User: How does this 93-residue minibinder sit on its target, a retrotransposon Copia-like N-terminal domain-containing protein from flowering plants?

Target: MANMQDHEDSSRNVSLVDQNMEDSLHLQNSDHPGMILVTNSLTGLNYLTWSRAMRIALGAKMKLGFIDGRCAKPTSSDPNFDRWIKVDCMVTSWILNSIAKEIVDAFLYSSCAFDLW

Starting binder: QLRNLSREDREAAGAFFLSTLRPLLAMGEELEEPAGPPEDGPQTLRLIVDPDDDDGDGTATVEFRSANYRYERRIPLRELRRRFRRRRAAAAQ

Model: The binder's first helix lays Phe17, Leu18, Leu21 and Leu25 on a hydrophobic target surface that includes Leu42, Trp50, Ile95 and Phe107, while its Arg22 pairs with target Asp88. Binder Gln43, Leu45 and Phe64 gather around target Tyr47 and Leu48. These structures and all the binding effects that follow are computed, and however plausible, they are not measurements.

User: The first trial changes the binder's Ser19 to Glu in the first helix, with Glu39 to Asp and Pro42 to Asp in a loop. What happens?

Model: The calculation favors it, making it the current lead. Ser19's hydrogen bond and packing with target Trp117 disappear, and binder Phe16, Ile75 and Arg83 leave that ring too. Neither loop position has a steady contact before or after, so the contacts don't explain the gain.

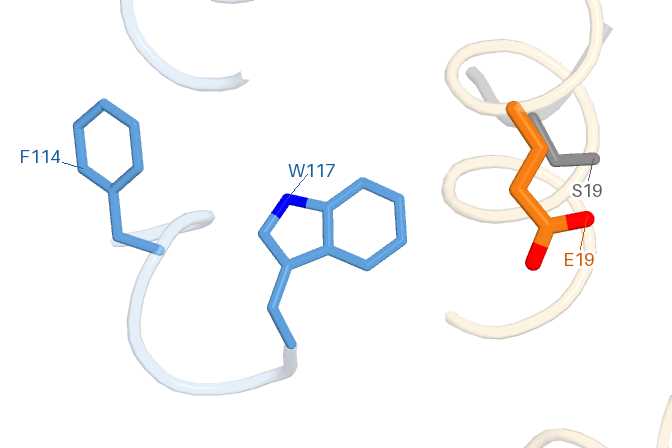
Ser19 to Glu near target Phe114 and Trp117, with the old side chain gray, the new orange and target residues blue. The close-ups each come from a single predicted structure, whose polar contacts are dashed; a bond that most other predictions lack is treated as absent in the text.

User: What about Arg7 to Phe, Arg10 to Lys and Leu25 to Met, all in the first helix?

Model: They are predicted to impair binding severely, leaving no reliable pose. In the lead, Arg7 and Arg10 make little contact, but Leu25 nestles among target Trp50, Met54, Ile67 and Ile95. The longer, more flexible methionine may fit poorly there.

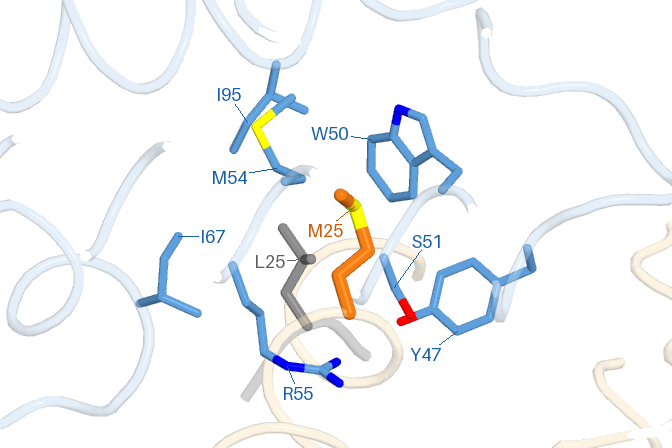
Leu25 to Met, overlaid on the earlier pose by target Trp50, Met54 and Ile95.

User: And Glu29 to Asp in the second helix, loop Gln43 to Trp, and Leu45 to Arg in the first strand?

Model: This set is strongly disfavored, and its placement is uncertain. Glu29 only grazes the target, but Gln43 hydrogen-bonds to the backbone of target Tyr47 and Leu48, and binder Leu45 rests against target Leu42 and Tyr47. Added bulk and a buried charge could each disrupt this patch.

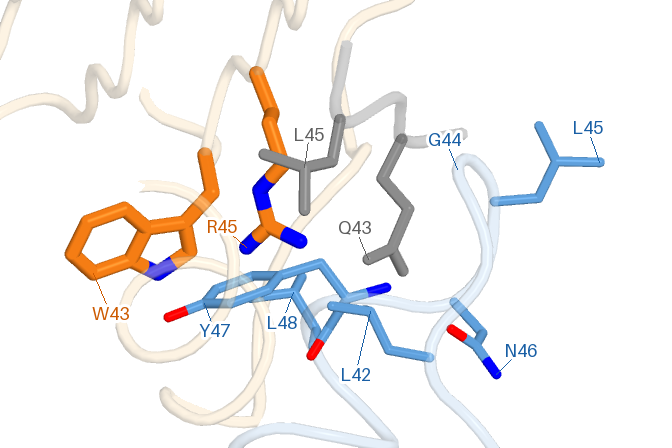
Gln43 to Trp and Leu45 to Arg, overlaid on the earlier pose by target Leu42, Tyr47 and Leu48.

User: How do Arg22 to Ile, Glu32 to Asp and Leu47 to Ile fare?

Model: They are expected to reduce affinity. In the first helix, Ile22 still touches target Ile67 but loses arginine's salt bridge to Asp88 and hydrogen bonds to Thr92 and the Phe66 backbone, the likeliest cost. Asp32 pairs with target Arg52 as well as Arg55, and Ile47 stays on target Phe107.

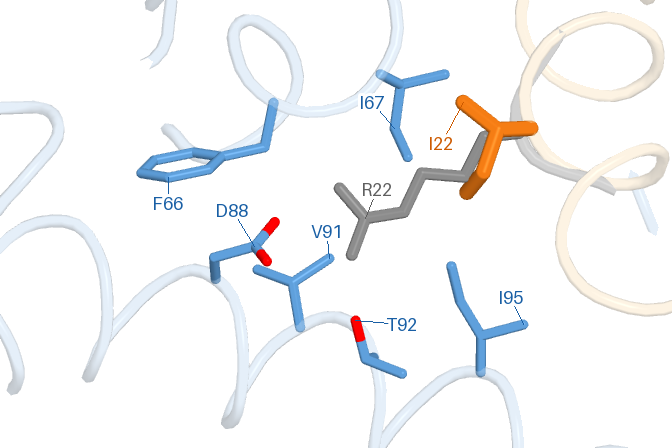
Arg22 to Ile near target Phe66, Ile67, Asp88 and Thr92.

User: Next, Glu19 to Gln and Leu24 to Glu in the first helix, with loop Asp40 to Asn?

Model: The calculation strongly disfavors them and finds no dependable pose. Glu19 has no steady partner, whereas Leu24 lies against target Tyr47 and Asp40 hydrogen-bonds to target Thr49. A charge beside the tyrosine ring may be costly, as may neutralizing the aspartate.

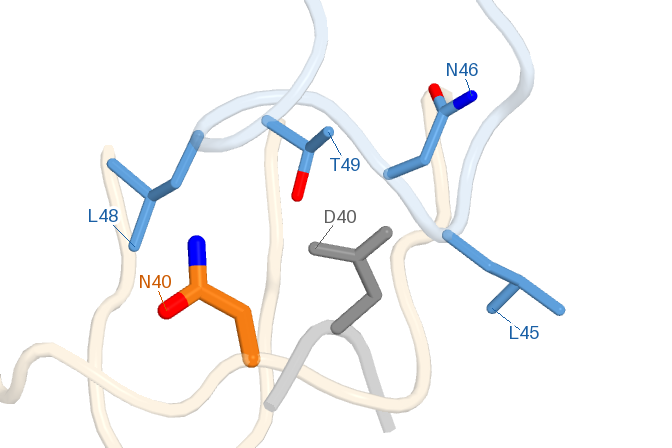
Asp40 to Asn, overlaid on the earlier pose by target Asn46 and Thr49.

User: What of Pro34 to Arg in the second helix and Ser66 to Thr in the second strand?

Model: This pair is predicted to improve binding and joins the current lead. Neither position steadily touches the target, though binder Ala35 gains target Leu48 and Leu21 loses target Trp50. The benefit may be indirect: arginine suits helices better than proline, and threonine suits strands.

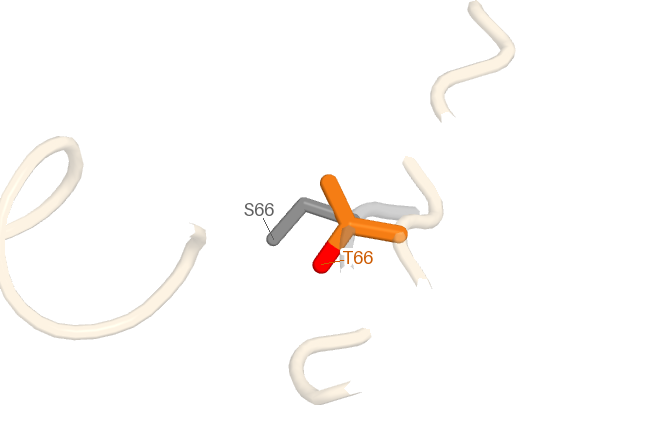
Ser66 to Thr, with no target residue close enough to draw.

User: Suppose Phe17 goes to Val and Ala35 to Gln?

Model: Expected affinity falls sharply. Phe17 spans target Leu42, Phe107 and Trp117, whereas valine reaches only Ile99, and the binder shifts. Gln35 keeps the contact with target Leu48, so losing the large ring is the likelier cause.

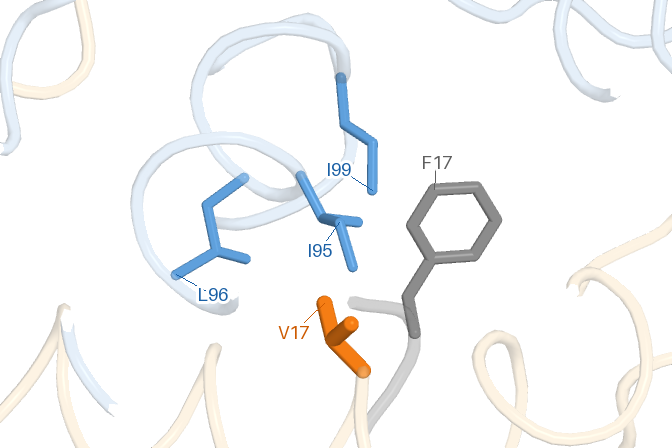
Phe17 to Val near target Ile95, Leu96 and Ile99, with the old binder overlaid on the new pose.

User: And the loop replacements Pro38 to Ser and Gln43 to Ala?

Model: They are disfavored by the calculation. Ser38 gives up proline's contacts with target Leu48 and Thr49. Ala43 still touches Leu48 but loses the hydrogen bonds to the target backbone, and the pose moves. Either change could contribute.

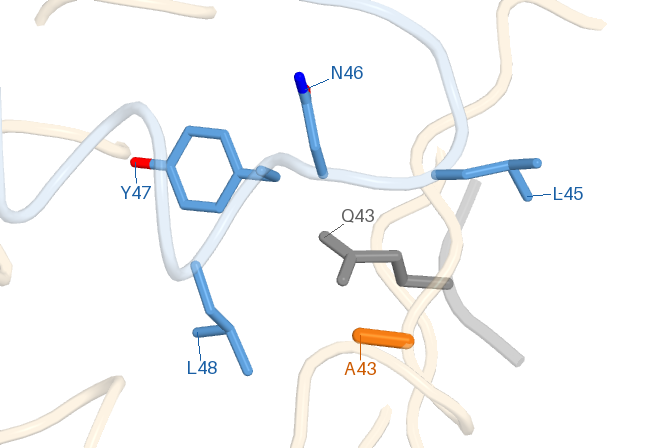
Gln43 to Ala beside target Asn46, Tyr47 and Leu48.

User: How about Arg10 to Ala with Gln43 to Arg?

Model: Binding is predicted to be greatly impaired. In the current lead, Arg10 lies along target Phe107, Tyr109 and Ser110 and hydrogen-bonds to the Tyr109 backbone; alanine merely brushes Phe107. Arg43 retains only target Leu48, and the binder shifts, probably because two separate anchors weaken together.

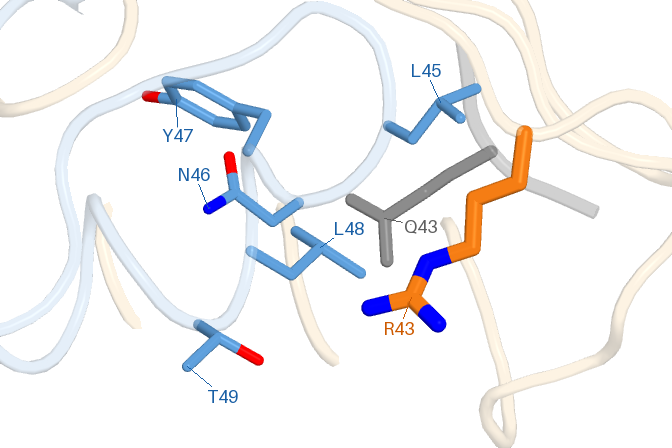
Gln43 to Arg beside target Tyr47, Leu48 and Thr49.

User: What do Gly14 to Leu, in the first helix, and Gln43 to His do?

Model: They are expected to reduce affinity. Leu14 adds packing on target Leu96 and Phe107, and His43 preserves the backbone hydrogen bonds. However, histidine trades contacts with target Leu45 and Asn46 for Tyr47, and binder Arg46 leaves target Trp117. Hydrogen bonding alone may not reproduce glutamine's fit.

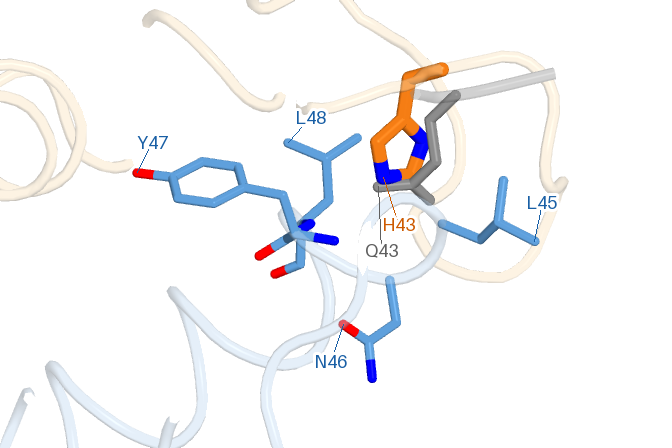
Gln43 to His beside target Leu45, Asn46, Tyr47 and Leu48.

User: And Phe17 to Ile, with Leu31 to Phe in the second helix?

Model: The calculation disfavors this heavily. Phe31 settles against target Tyr47 and Leu48, but Ile17 holds only Val104 and Phe107. The pose shifts, and binder Leu21 loses target Leu42 and Ile99. Like valine, isoleucine seems a poor substitute for the broad ring.

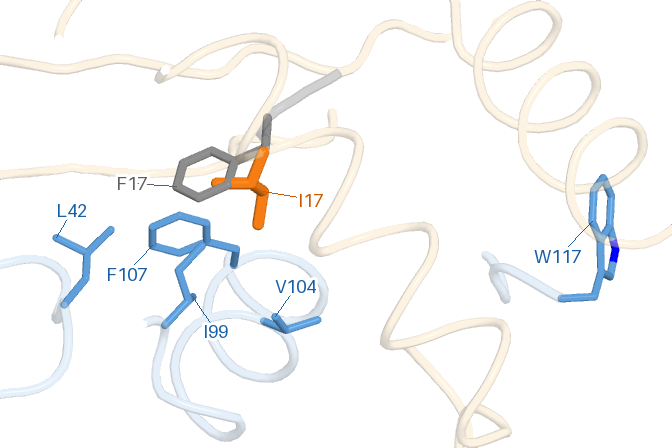
Phe17 to Ile near target Leu42, Val104, Phe107 and Trp117.

User: What follows from Arg22 to Asn and, in the second strand, Phe64 to Asp?

Model: A major impairment of binding is predicted, with no trustworthy pose. Asparagine lacks the reach and charge for arginine's bridge to target Asp88. Aspartate puts a charge where Phe64 covers target Tyr47 and Leu48. Either could be responsible.

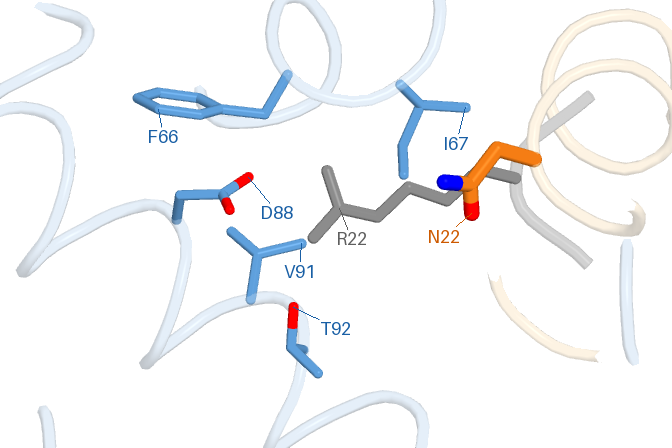
Arg22 to Asn, overlaid on the earlier pose by target Phe66, Asp88 and Thr92.

User: What about Leu47 to Lys and Phe64 to Lys, both in strands?

Model: They are strongly disfavored, and no convincing placement emerges. Binder Leu47 normally meets target Phe107, so both lysines bring charge to hydrophobic contacts. Position 64 appears to suit neither charge, though it is never changed alone.

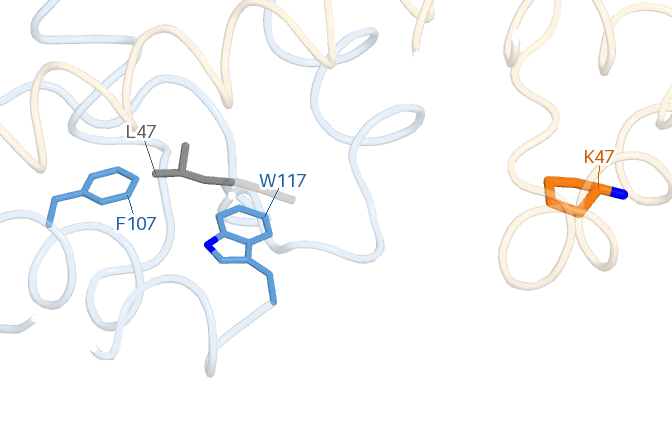
Leu47 to Lys, overlaid on the earlier pose by target Phe107 and Trp117.

User: And Leu21 to Val, Arg22 to Glu and Glu29 to Leu?

Model: These are expected to reduce affinity drastically, and the pose is unreliable. Valine shortens the side chain reaching target Leu42 and Ile99, while Glu22 would probably repel target Asp88. Glu29 only skims target Arg55, so it likely matters less.

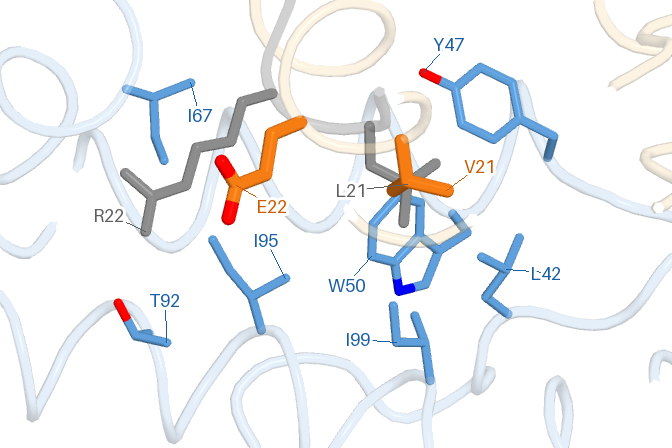
Arg22 to Glu and Leu21 to Val near target Leu42, Ile67, Thr92 and Ile99.

User: How does Gly14 to Ala with Gln43 to Ala do?

Model: It is predicted to impair binding. Ala14 gains packing on target Phe107. Ala43 keeps target Leu48 and a backbone hydrogen bond with Tyr47, but loses target Leu45 and Asn46 as the binder shifts. Glutamine's wider fit again seems to be missed.

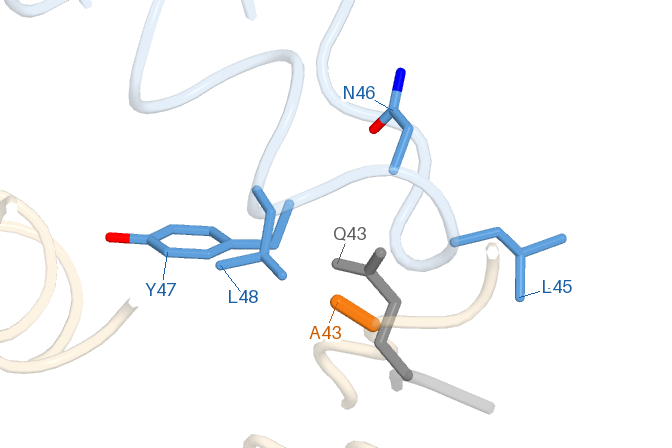
Gln43 to Ala beside target Leu45, Asn46, Tyr47 and Leu48.

User: What about Arg7 to Lys and Leu45 to Lys?

Model: The calculation strongly disfavors the pair and cannot place it reliably. Arg7 has no steady contact, which points to binder Leu45. It hydrogen-bonds backbone to backbone with target Gly44 and leans on target Leu42 and Tyr47, a setting that probably suits lysine as poorly as arginine.

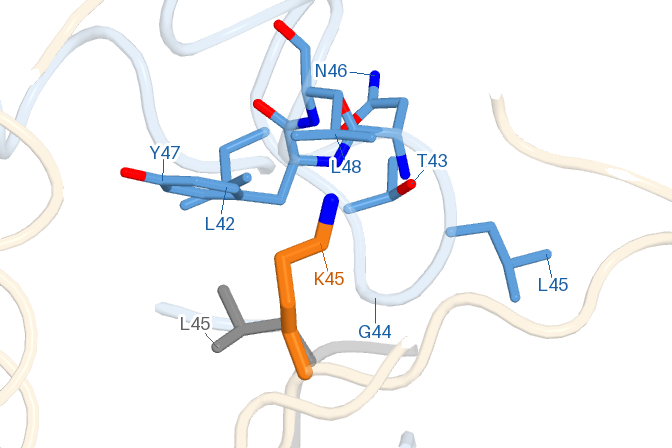
Leu45 to Lys, overlaid on the earlier pose by target Leu42, Gly44 and Tyr47.

User: And Arg3 to Lys, in the N-terminal loop, with Arg10 to Phe?

Model: Reduced affinity is expected. Position 3 has no steady partner either way. Phe10 still meets target Phe107 and Ser110, but its ring cannot supply arginine's hydrogen bond to the Tyr109 backbone, which may explain the drop.

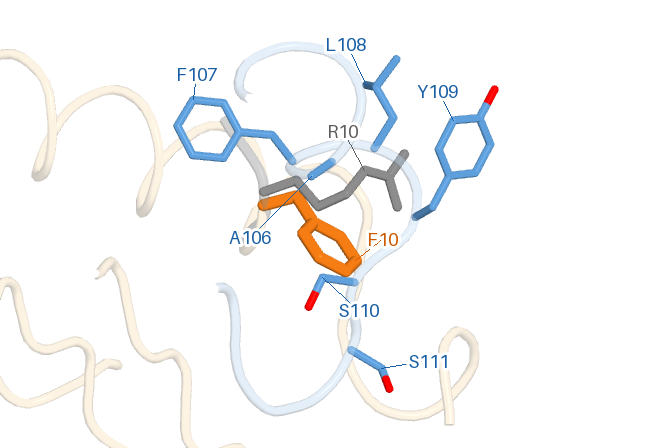
Arg10 to Phe near target Phe107, Tyr109 and Ser110.

User: What happens with Pro23 to Met, in the first helix, and Pro38 to Ala?

Model: The calculation favors them, and both enter the current lead. Position 23 makes no steady contact, and Ala38 loses the hydrogen bond to target Thr49 and only grazes Leu48. Yet the pose shifts so that binder Leu21 gains target Tyr47 and Trp50, and Asp40 gains target Asn46. Removing a helix proline may permit this better seating.

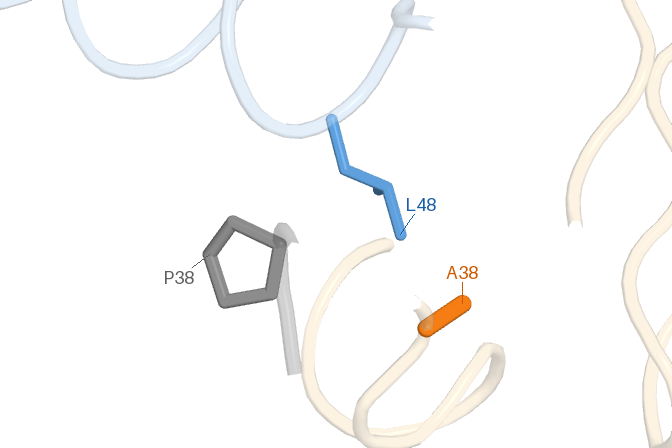
Pro38 to Ala near target Leu48, with the old binder overlaid on the new pose.

User: Which design is best overall?

Model: That one, which is predicted to bind far better than the start, with a confidently modelled interface. It carries Ser19 to Glu, Pro23 to Met, Pro34 to Arg, Pro38 to Ala, Glu39 to Asp, Pro42 to Asp and Ser66 to Thr.

Final binder: QLRNLSREDREAAGAFFLETLRMLLAMGEELEERAGPADDGDQTLRLIVDPDDDDGDGTATVEFRTANYRYERRIPLRELRRRFRRRRAAAAQ

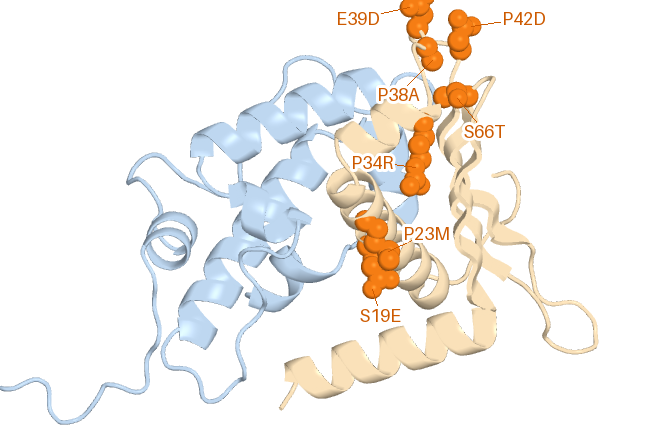
The final complex, target pale blue and binder pale orange, with side chains that differ from the start as orange spheres.

User: So what does this target want from a binder?

Model: The predictions favor a hydrophobic face with precise polar anchors. On the binder, that means an aromatic ring at 17 against target Phe107, leucines at 21, 24 and 25 around target Tyr47 and Trp50, and nonpolar Leu45, Leu47 and Phe64 from the strands. They favor Arg22 for target Asp88 and Thr92, Gln43 for the target backbone at Tyr47 and Leu48, and Arg10 beside target Phe107.

They disfavor charges on that face, smaller side chains at 17 and substitutes for the anchors. The predicted gains come from positions with little final contact, and each includes removing a proline. Because replacements come in groups, every single position's role remains an inference.